The surface that the binder covered on this Prosthecochloris acylphosphatase was the exposed side of a helix and the loops beside it, with leucine side chains lying between charged groups. The binder was a nanobody of 115 residues, numbered here sequentially along the chain. All structures and outcomes came from computational prediction, and none was tested by experiment.

Target sequence: MNRQLRLFVEGKVQGVGYRMFIYRQALLLDLEGYVRNLPDGRVEIFATGEDETLEKLVNMARKGPPAAKVSSLSRNEEHYTGRFGGFRVEA

Starting binder: EVQLVESGGGLVQAGESLRLSCAASGSLYGVYYSGWYRQPPGKQREGVAAIESSGYQIYAESVKGRFAISKANAKNTVYLQMNSLRPEDTAVYYCKVRTPSAAYWGQGTQVTVSS

Here is the predicted structure of the unmutated complex.
Amino acid sequence: MNRQLRLFVEGKVQGVGYRMFIYRQALLLDLEGYVRNLPDGRVEIFATGEDETLEKLVNMARKGPPAAKVSSLSRNEEHYTGRFGGFRVEA
Amino acid sequence: EVQLVESGGGLVQAGESLRLSCAASGSLYGVYYSGWYRQPPGKQREGVAAIESSGYQIYAESVKGRFAISKANAKNTVYLQMNSLRPEDTAVYYCKVRTPSAAYWGQGTQVTVSS
């Protein structure tokens, strides 16, 4: 069953390769959506795909790349599928 | 619109190599990435390797150092070189191509690695 998640990630997560890390994990997981930096220092991840596969992305988002320090991750579930176009890094 | 045909699978012994090919019958214009996914017996399909339009290569941890993805743009073909094969690499291997509007999948090719 396909689901749709919106994640907000706090910590040392901007300027540390976090968005590219998420993007490449999403490619291997065959997920769609986007990742972007927010003006308040958080990272937003929007993802759609298989439920079990989305949980794998959440686990990777909690870890982040070596230079990142994730202090918290919040998640909101949304009830319709995302847009086409694969997975993108947004500004 | 894009049809993908995998080839190169087969039965091999552990330690041997195989090269998979994925030939596209339609235009690959606008492709974001192409890649290989596999489904081991009784398990969920998993990503193996991907190559971005830029040429950047991404590998699952379990295959790093053994597998290599490449592409020949003039032939509309993506390759997966699989070296040092192990029994746990046994799976149906699927090619995928991602455009802005859709993902396209091949029918799969069986790789069986005996000990």

At the outset, the binder's Y33 in CDR1 rested on the target's L27. In CDR2, E52 formed a salt bridge with the target's R24, Y56 lay against that arginine, and I58 spanned R24 and L28. The target's D30 paired with K96 of CDR3 and was flanked by the framework residues Y37 and W105. Each mutant was compared with the baseline, the best design up to that point.

The K96V/S101R mutant, edited in CDR3, was predicted to bind far less tightly than the baseline. K96 had neutralized the target's D30, while S101 had no lasting contact. The mutant could not be placed reliably on the target. Valine cannot form a salt bridge, a plausible cause, although the new arginine may also have interfered.

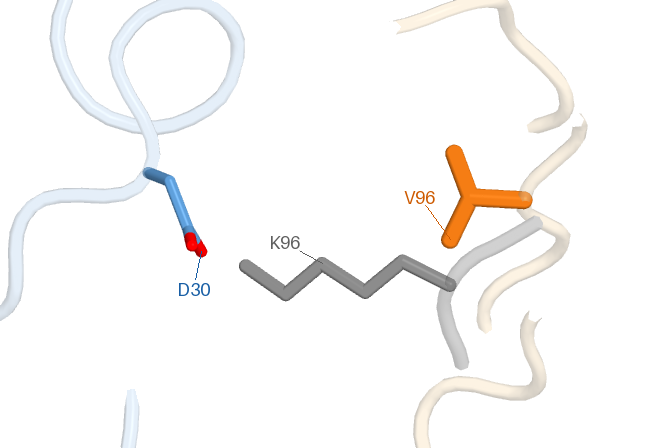
K96V beside the target's D30, with the old side chain gray, the new one orange and target residues blue. Each close-up shows one of several predicted models, with close polar atoms joined by dashes; a bond that most other predictions lack is treated as absent in the text.

If Y32L/P100V was made, in CDR1 and CDR3, the binder was expected to bind better. Neither position touched the target consistently before or after, so contacts did not explain the gain. Both edits entered the baseline.

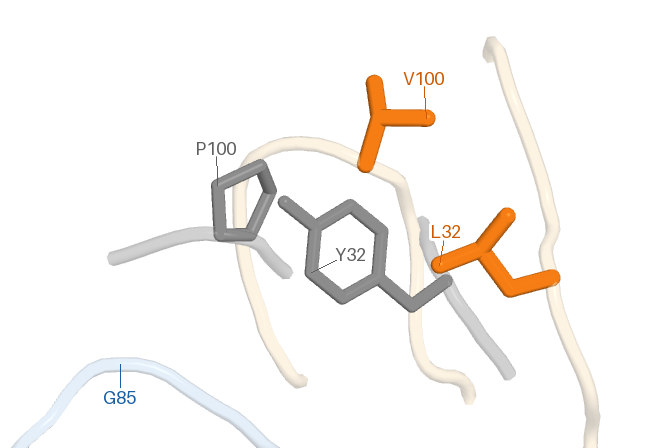
Y32L and P100V with the target's G85.

The Y33I/R98K mutant looked, in prediction, like a large step backward. Y33 had covered the target's L27, and R98 in CDR3 had hydrogen-bonded to the backbone of the target's G85. No dependable binding mode emerged, and the loss of the aromatic ring could not be separated from that of the guanidinium group.

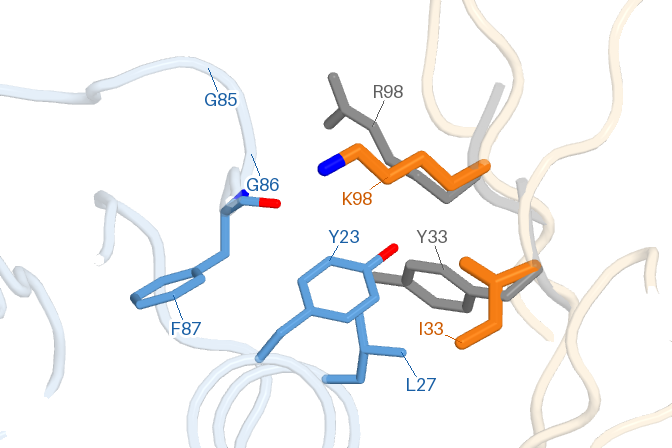
Y33I and R98K, laid onto the earlier pose, with the target's Y23, L27 and G85 to F87.

Y56D/I58S in CDR2 was expected to lower affinity. The aspartate replaced a ring contact with a salt bridge to the target's R24, but the serine kept only L28 of the isoleucine's partners. The loss of nonpolar surface may have outweighed the new charge pair.

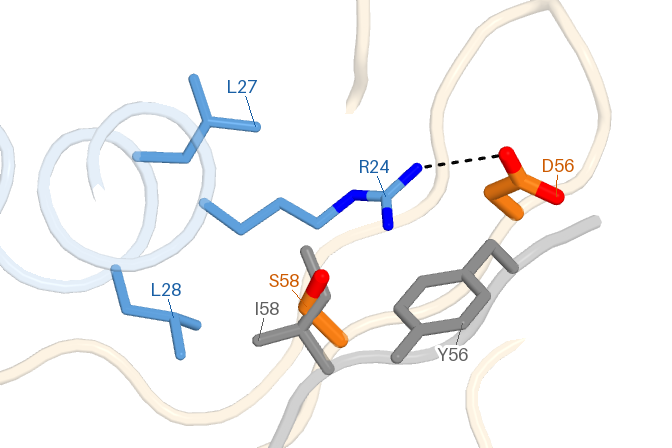
Y56D and I58S with the target's R24, L27 and L28.

After E52T/Y56E, the binder was modelled as holding on more tightly. The salt bridge to the target's R24 passed from position 52 to position 56, and T52 settled against the target's Y23. Elsewhere, framework Q44 gained a hydrogen bond to the target's E52, and R98 reached the target's E32 and the backbone of F84. The exchange apparently kept the arginine paired while adding contact along the helix. Both edits were carried forward.

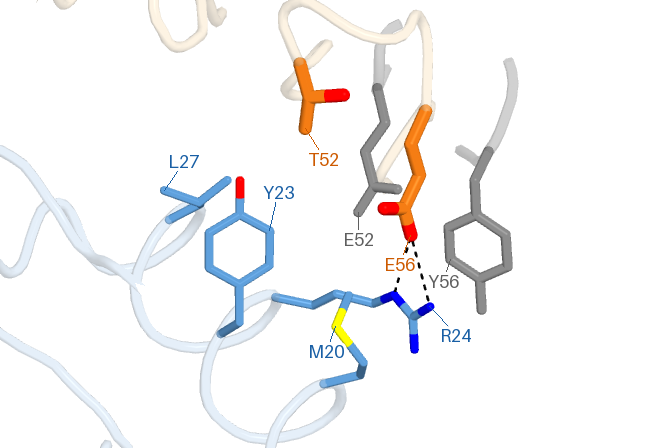
E52T and Y56E with the target's M20, Y23, R24 and L27.

With Y33N/E56F, the predicted association seemed to hold, and the baseline was kept. Y33 by then touched the target's L27 and G86 and hydrogen-bonded to the backbone of F87; asparagine retained only L27. F56 gave up the R24 salt bridge and lay against the target's M20, a nonpolar contact that may have offset the losses.

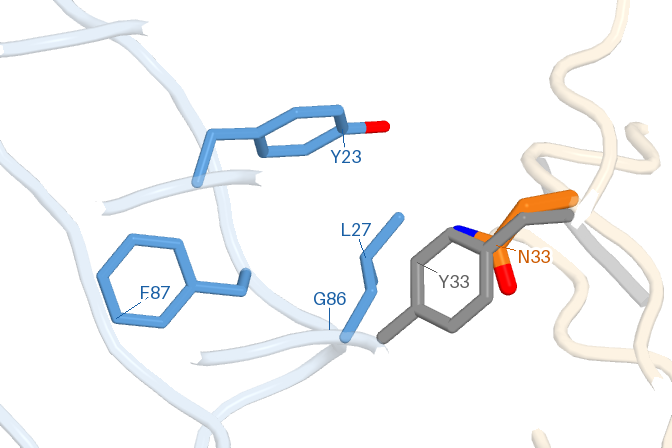
Y33N with the target's Y23, L27, G86 and F87.

The L32V/Y33S mutant, edited in CDR1, was computed to bind much less tightly. V32 lost the leucine's faint contact with the target's G85, and S33 merely grazed L27, no longer reaching G86 or F87. T52 also left the target's Y23, while R98 lost its hold on F84 and G85 and approached the like-charged R83. Shortening both side chains appeared to unsettle their neighbors.

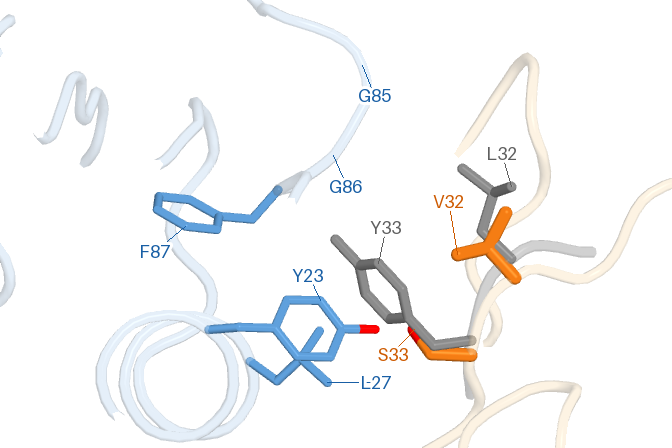
L32V and Y33S with the target's Y23, L27 and G85 to F87.

If Y33W/I58T was made, predicted binding became far worse. Tryptophan still covered the target's L27 but lost G86 and the F87 hydrogen bond, and threonine met R24 and L28 with a smaller, more polar side chain. T52 lost the target's Y23, and R98 traded its bonds to E32 and F84 for one to G85. Ring size was seemingly no substitute for fit, though either edit could have been responsible.

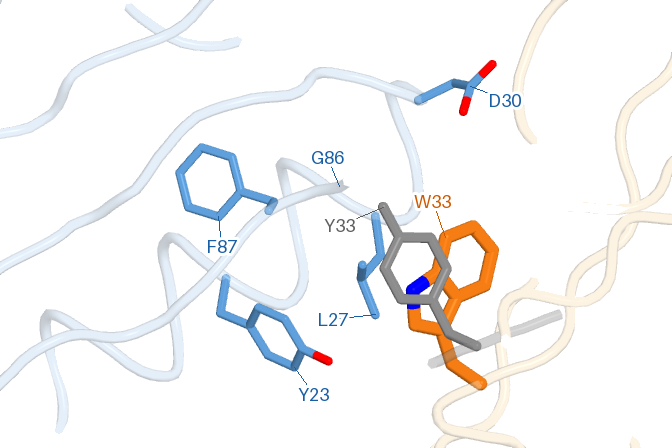
Y33W with the target's Y23, L27, D30, G86 and F87.

The L32F/I58L mutant looked like a major setback in the model. L32 had only brushed the target's G85, while I58 had lain across R24 and L28. Both replacements were hydrophobic, yet no credible complex was found, which suggested that shape mattered at one or both sites.

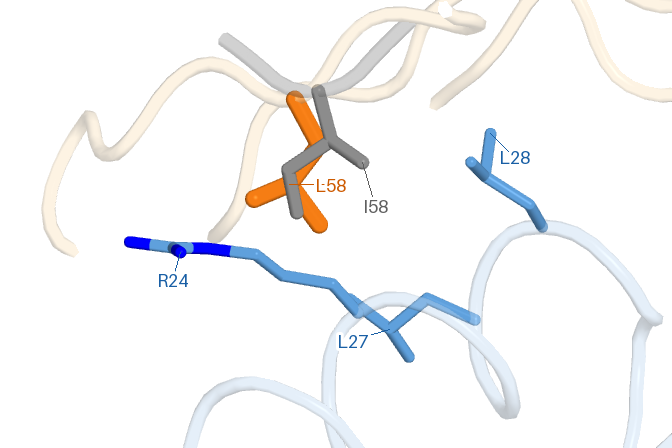
I58L with the target's R24, L27 and L28.

Y33L/R98Y was expected to lower affinity sharply. Leucine could not supply the tyrosine's hydrogen bond to the target's F87, nor tyrosine the arginine's salt bridge to E32. Both original residues had leaned on the target's G86, and without them the binder's placement was uncertain.

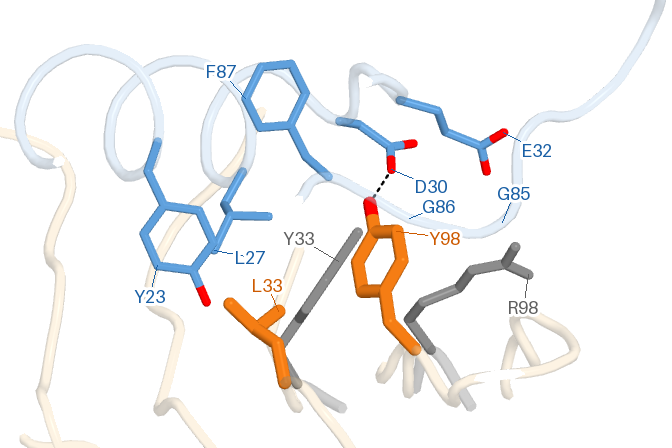
Y33L and R98Y with the target's Y23, L27, D30, E32 and G85 to F87.

After Y33L/K96Y, the predicted hold on the target was far looser. The pair removed the hydroxyl that bonded to the target's F87 and the charge that met D30. Again there was no trustworthy arrangement from which to read new contacts.

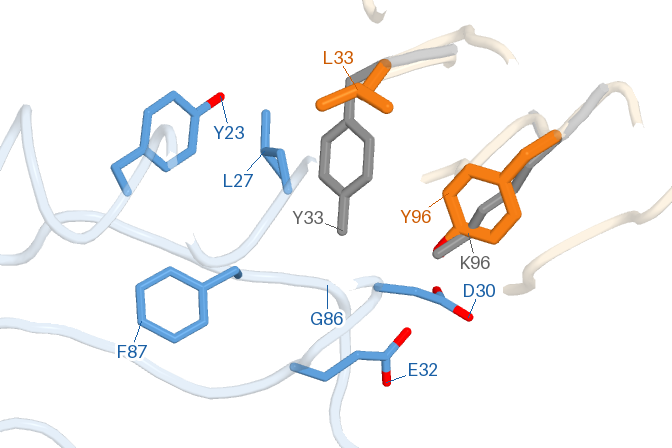
Y33L and K96Y, laid onto the earlier pose, with the target's L27, D30, E32 and F87.

With T52V/I58L in CDR2, the modelled association seemed to deteriorate severely. Valine stayed against the target's Y23, and leucine added L27 to the isoleucine's R24 and L28. These contacts did not account for the decline, although both mutants carrying I58L had now fared badly.

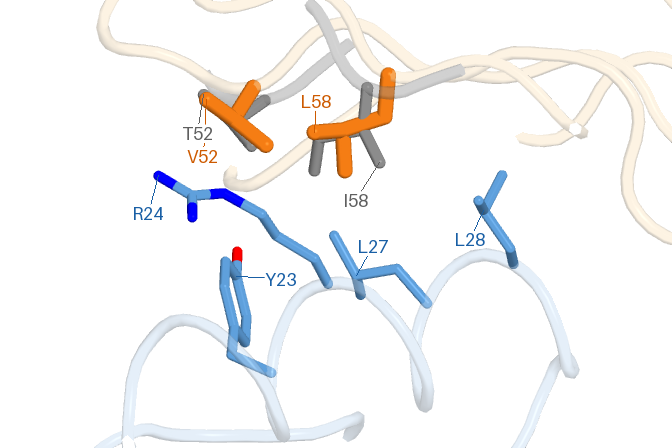
T52V and I58L with the target's Y23, R24, L27 and L28.

The Y33K/R98K mutant was predicted to bind far more weakly. Y33 and R98 had together engaged the target's loop from F84 to F87, and the mutant found no convincing position. A lysine at 33 would have brought charge up to the target's nonpolar L27, a likely penalty.

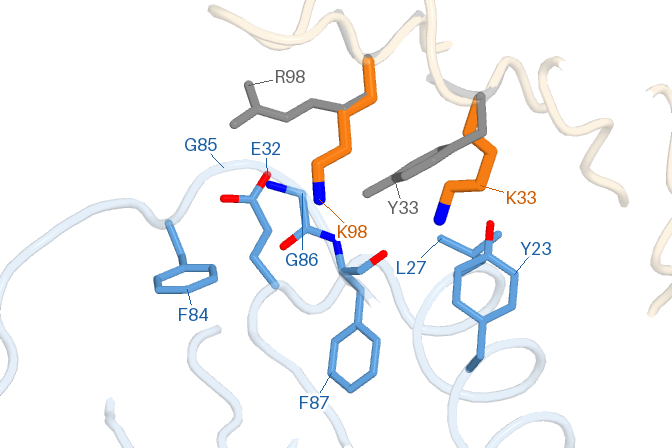
Y33K and R98K, laid onto the earlier pose, with the target's L27, E32 and F84 to F87.

If Y59F/R98W was made, the binder was expected to bind about equally well, and neither edit was kept. Position 59 in CDR2 skimmed the target's L28 with either ring. Tryptophan stayed against the target's G85 and G86 but dropped the bonds to E32 and F84, implying that these were dispensable.

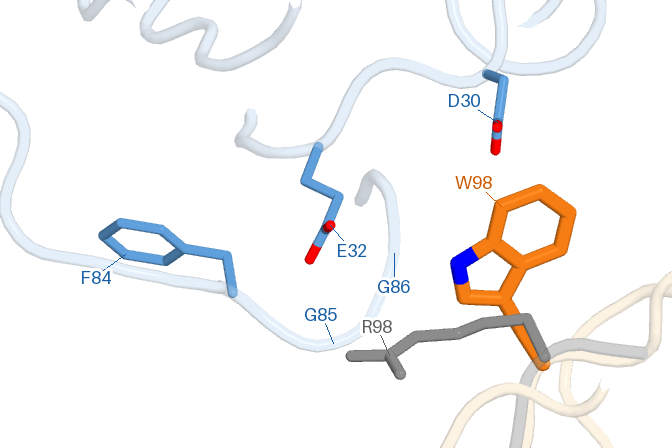
R98W with the target's D30, E32 and F84 to G86.

The I58Y/R98Y mutant looked like a step backward in predicted binding. Y58 touched the target's Y23, R24 and L27 but left L28, and E56 lost its salt bridge to R24. Y98 exchanged the arginine's polar bonds for a hydrogen bond to the target's D30, while resting on E32 and G86. The larger ring at 58 may have disturbed the fit along the helix.

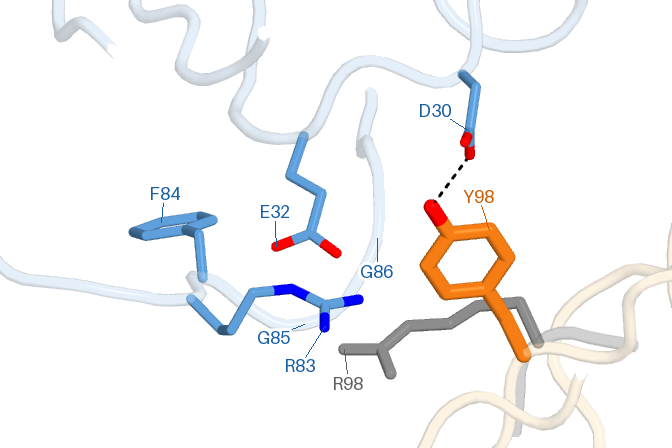
R98Y with the target's D30, E32 and R83 to G86.

T52P/R98Q was expected to raise affinity. Proline kept the contact with the target's Y23, and the binder's nearby A50 came to rest on L27. Glutamine retained only G86 of the arginine's partners. A stiffer CDR2, or less positive charge near the target's R83, could have helped, but neither edit was tried alone. Both joined the baseline.

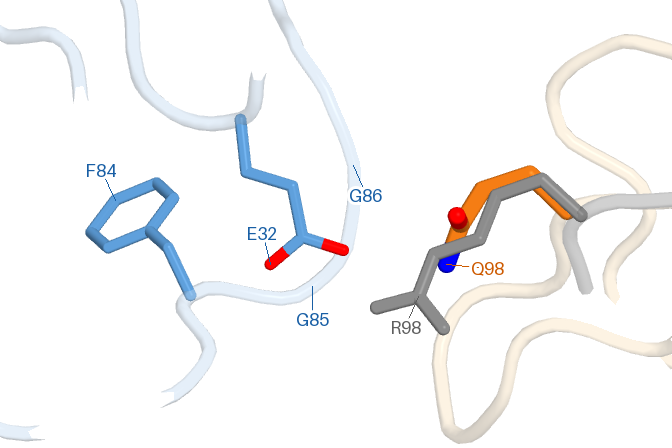
R98Q with the target's E32 and F84 to G86.

After Q57E/V100A, the binder was computed to hold on about as tightly, leaving the baseline unchanged. Position 57 in CDR2 stayed clear of the target, and position 100 swapped a glancing contact with the target's R88 for one with G85. Y37 lost the target's L28 at no evident cost. Both edited sites appeared peripheral.

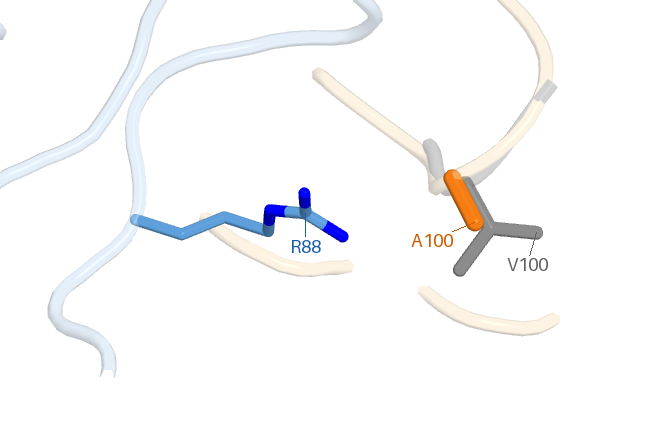
V100A with the target's R88.

With Y33F/A103G, the predicted association seemed to weaken. Phenylalanine kept the target's L27 but lost G86 and the F87 hydrogen bond, while glycine in CDR3 gave up a light touch on R83. P52 left the target's Y23, and K96 drew near the like-charged R83. The missing hydroxyl was a plausible cause, as was a more flexible CDR3.

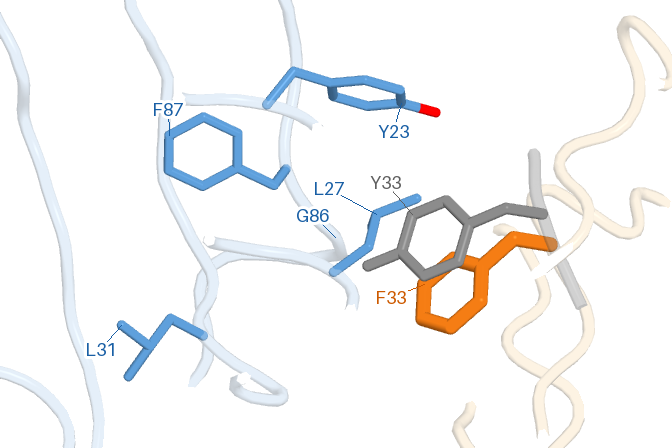
Y33F with the target's Y23, L27, L31, G86 and F87.

The E56Y/Q98S mutant was predicted to bind less tightly than the baseline. Tyrosine made only marginal contact with the target's R24 in place of the salt bridge, and serine scarcely reached G86. Y33 lost its bond to the target's F87, and the binder's K64 came close to R24. Leaving that arginine unpaired, with no new contact at M20, probably contributed.

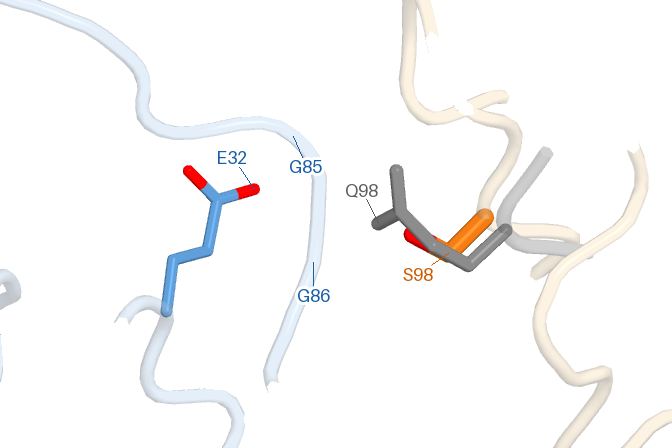
Q98S with the target's E32, G85 and G86.

The best design overall carried Y32L/E52P/Y56E/R98Q/P100V. It was predicted to bind far better than the starting nanobody, and its interface was modelled with confidence.

Final binder: EVQLVESGGGLVQAGESLRLSCAASGSLYGVLYSGWYRQPPGKQREGVAAIPSSGEQIYAESVKGRFAISKANAKNTVYLQMNSLRPEDTAVYYCKVQTVSAAYWGQGTQVTVSS

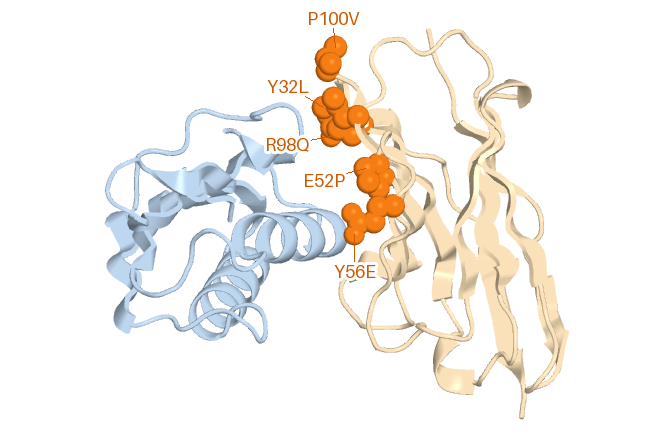
The final complex, with the target pale blue, the binder pale orange and side chains that differ from the start as orange spheres.

The predictions favored a binder that covered the target's L27 and L28 with closely fitted side chains and answered the charges on either side. On the helix, that meant isoleucine at 58 across the target's R24 and L28, glutamate at 56 paired with R24, and a compact, uncharged residue at 52, best of all proline, against Y23. Tyrosine at 33 linked the target's L27 to the backbone of F87. The target's D30 was met by the binder's K96 and R45 and flanked by Y37 and W105, while framework G47 and Q44 hydrogen-bonded to the target's L28 and E52, respectively. Position 98 needed no charge, and glutamine or tryptophan could rest on the target's G86.

The changes to avoid were replacing I58, even with leucine, removing the charge of K96, and replacing Y33, which was tolerated only as asparagine alongside E56F. Because every mutant carried a pair of edits, these preferences were inferred from recurring patterns and were not established for any residue alone.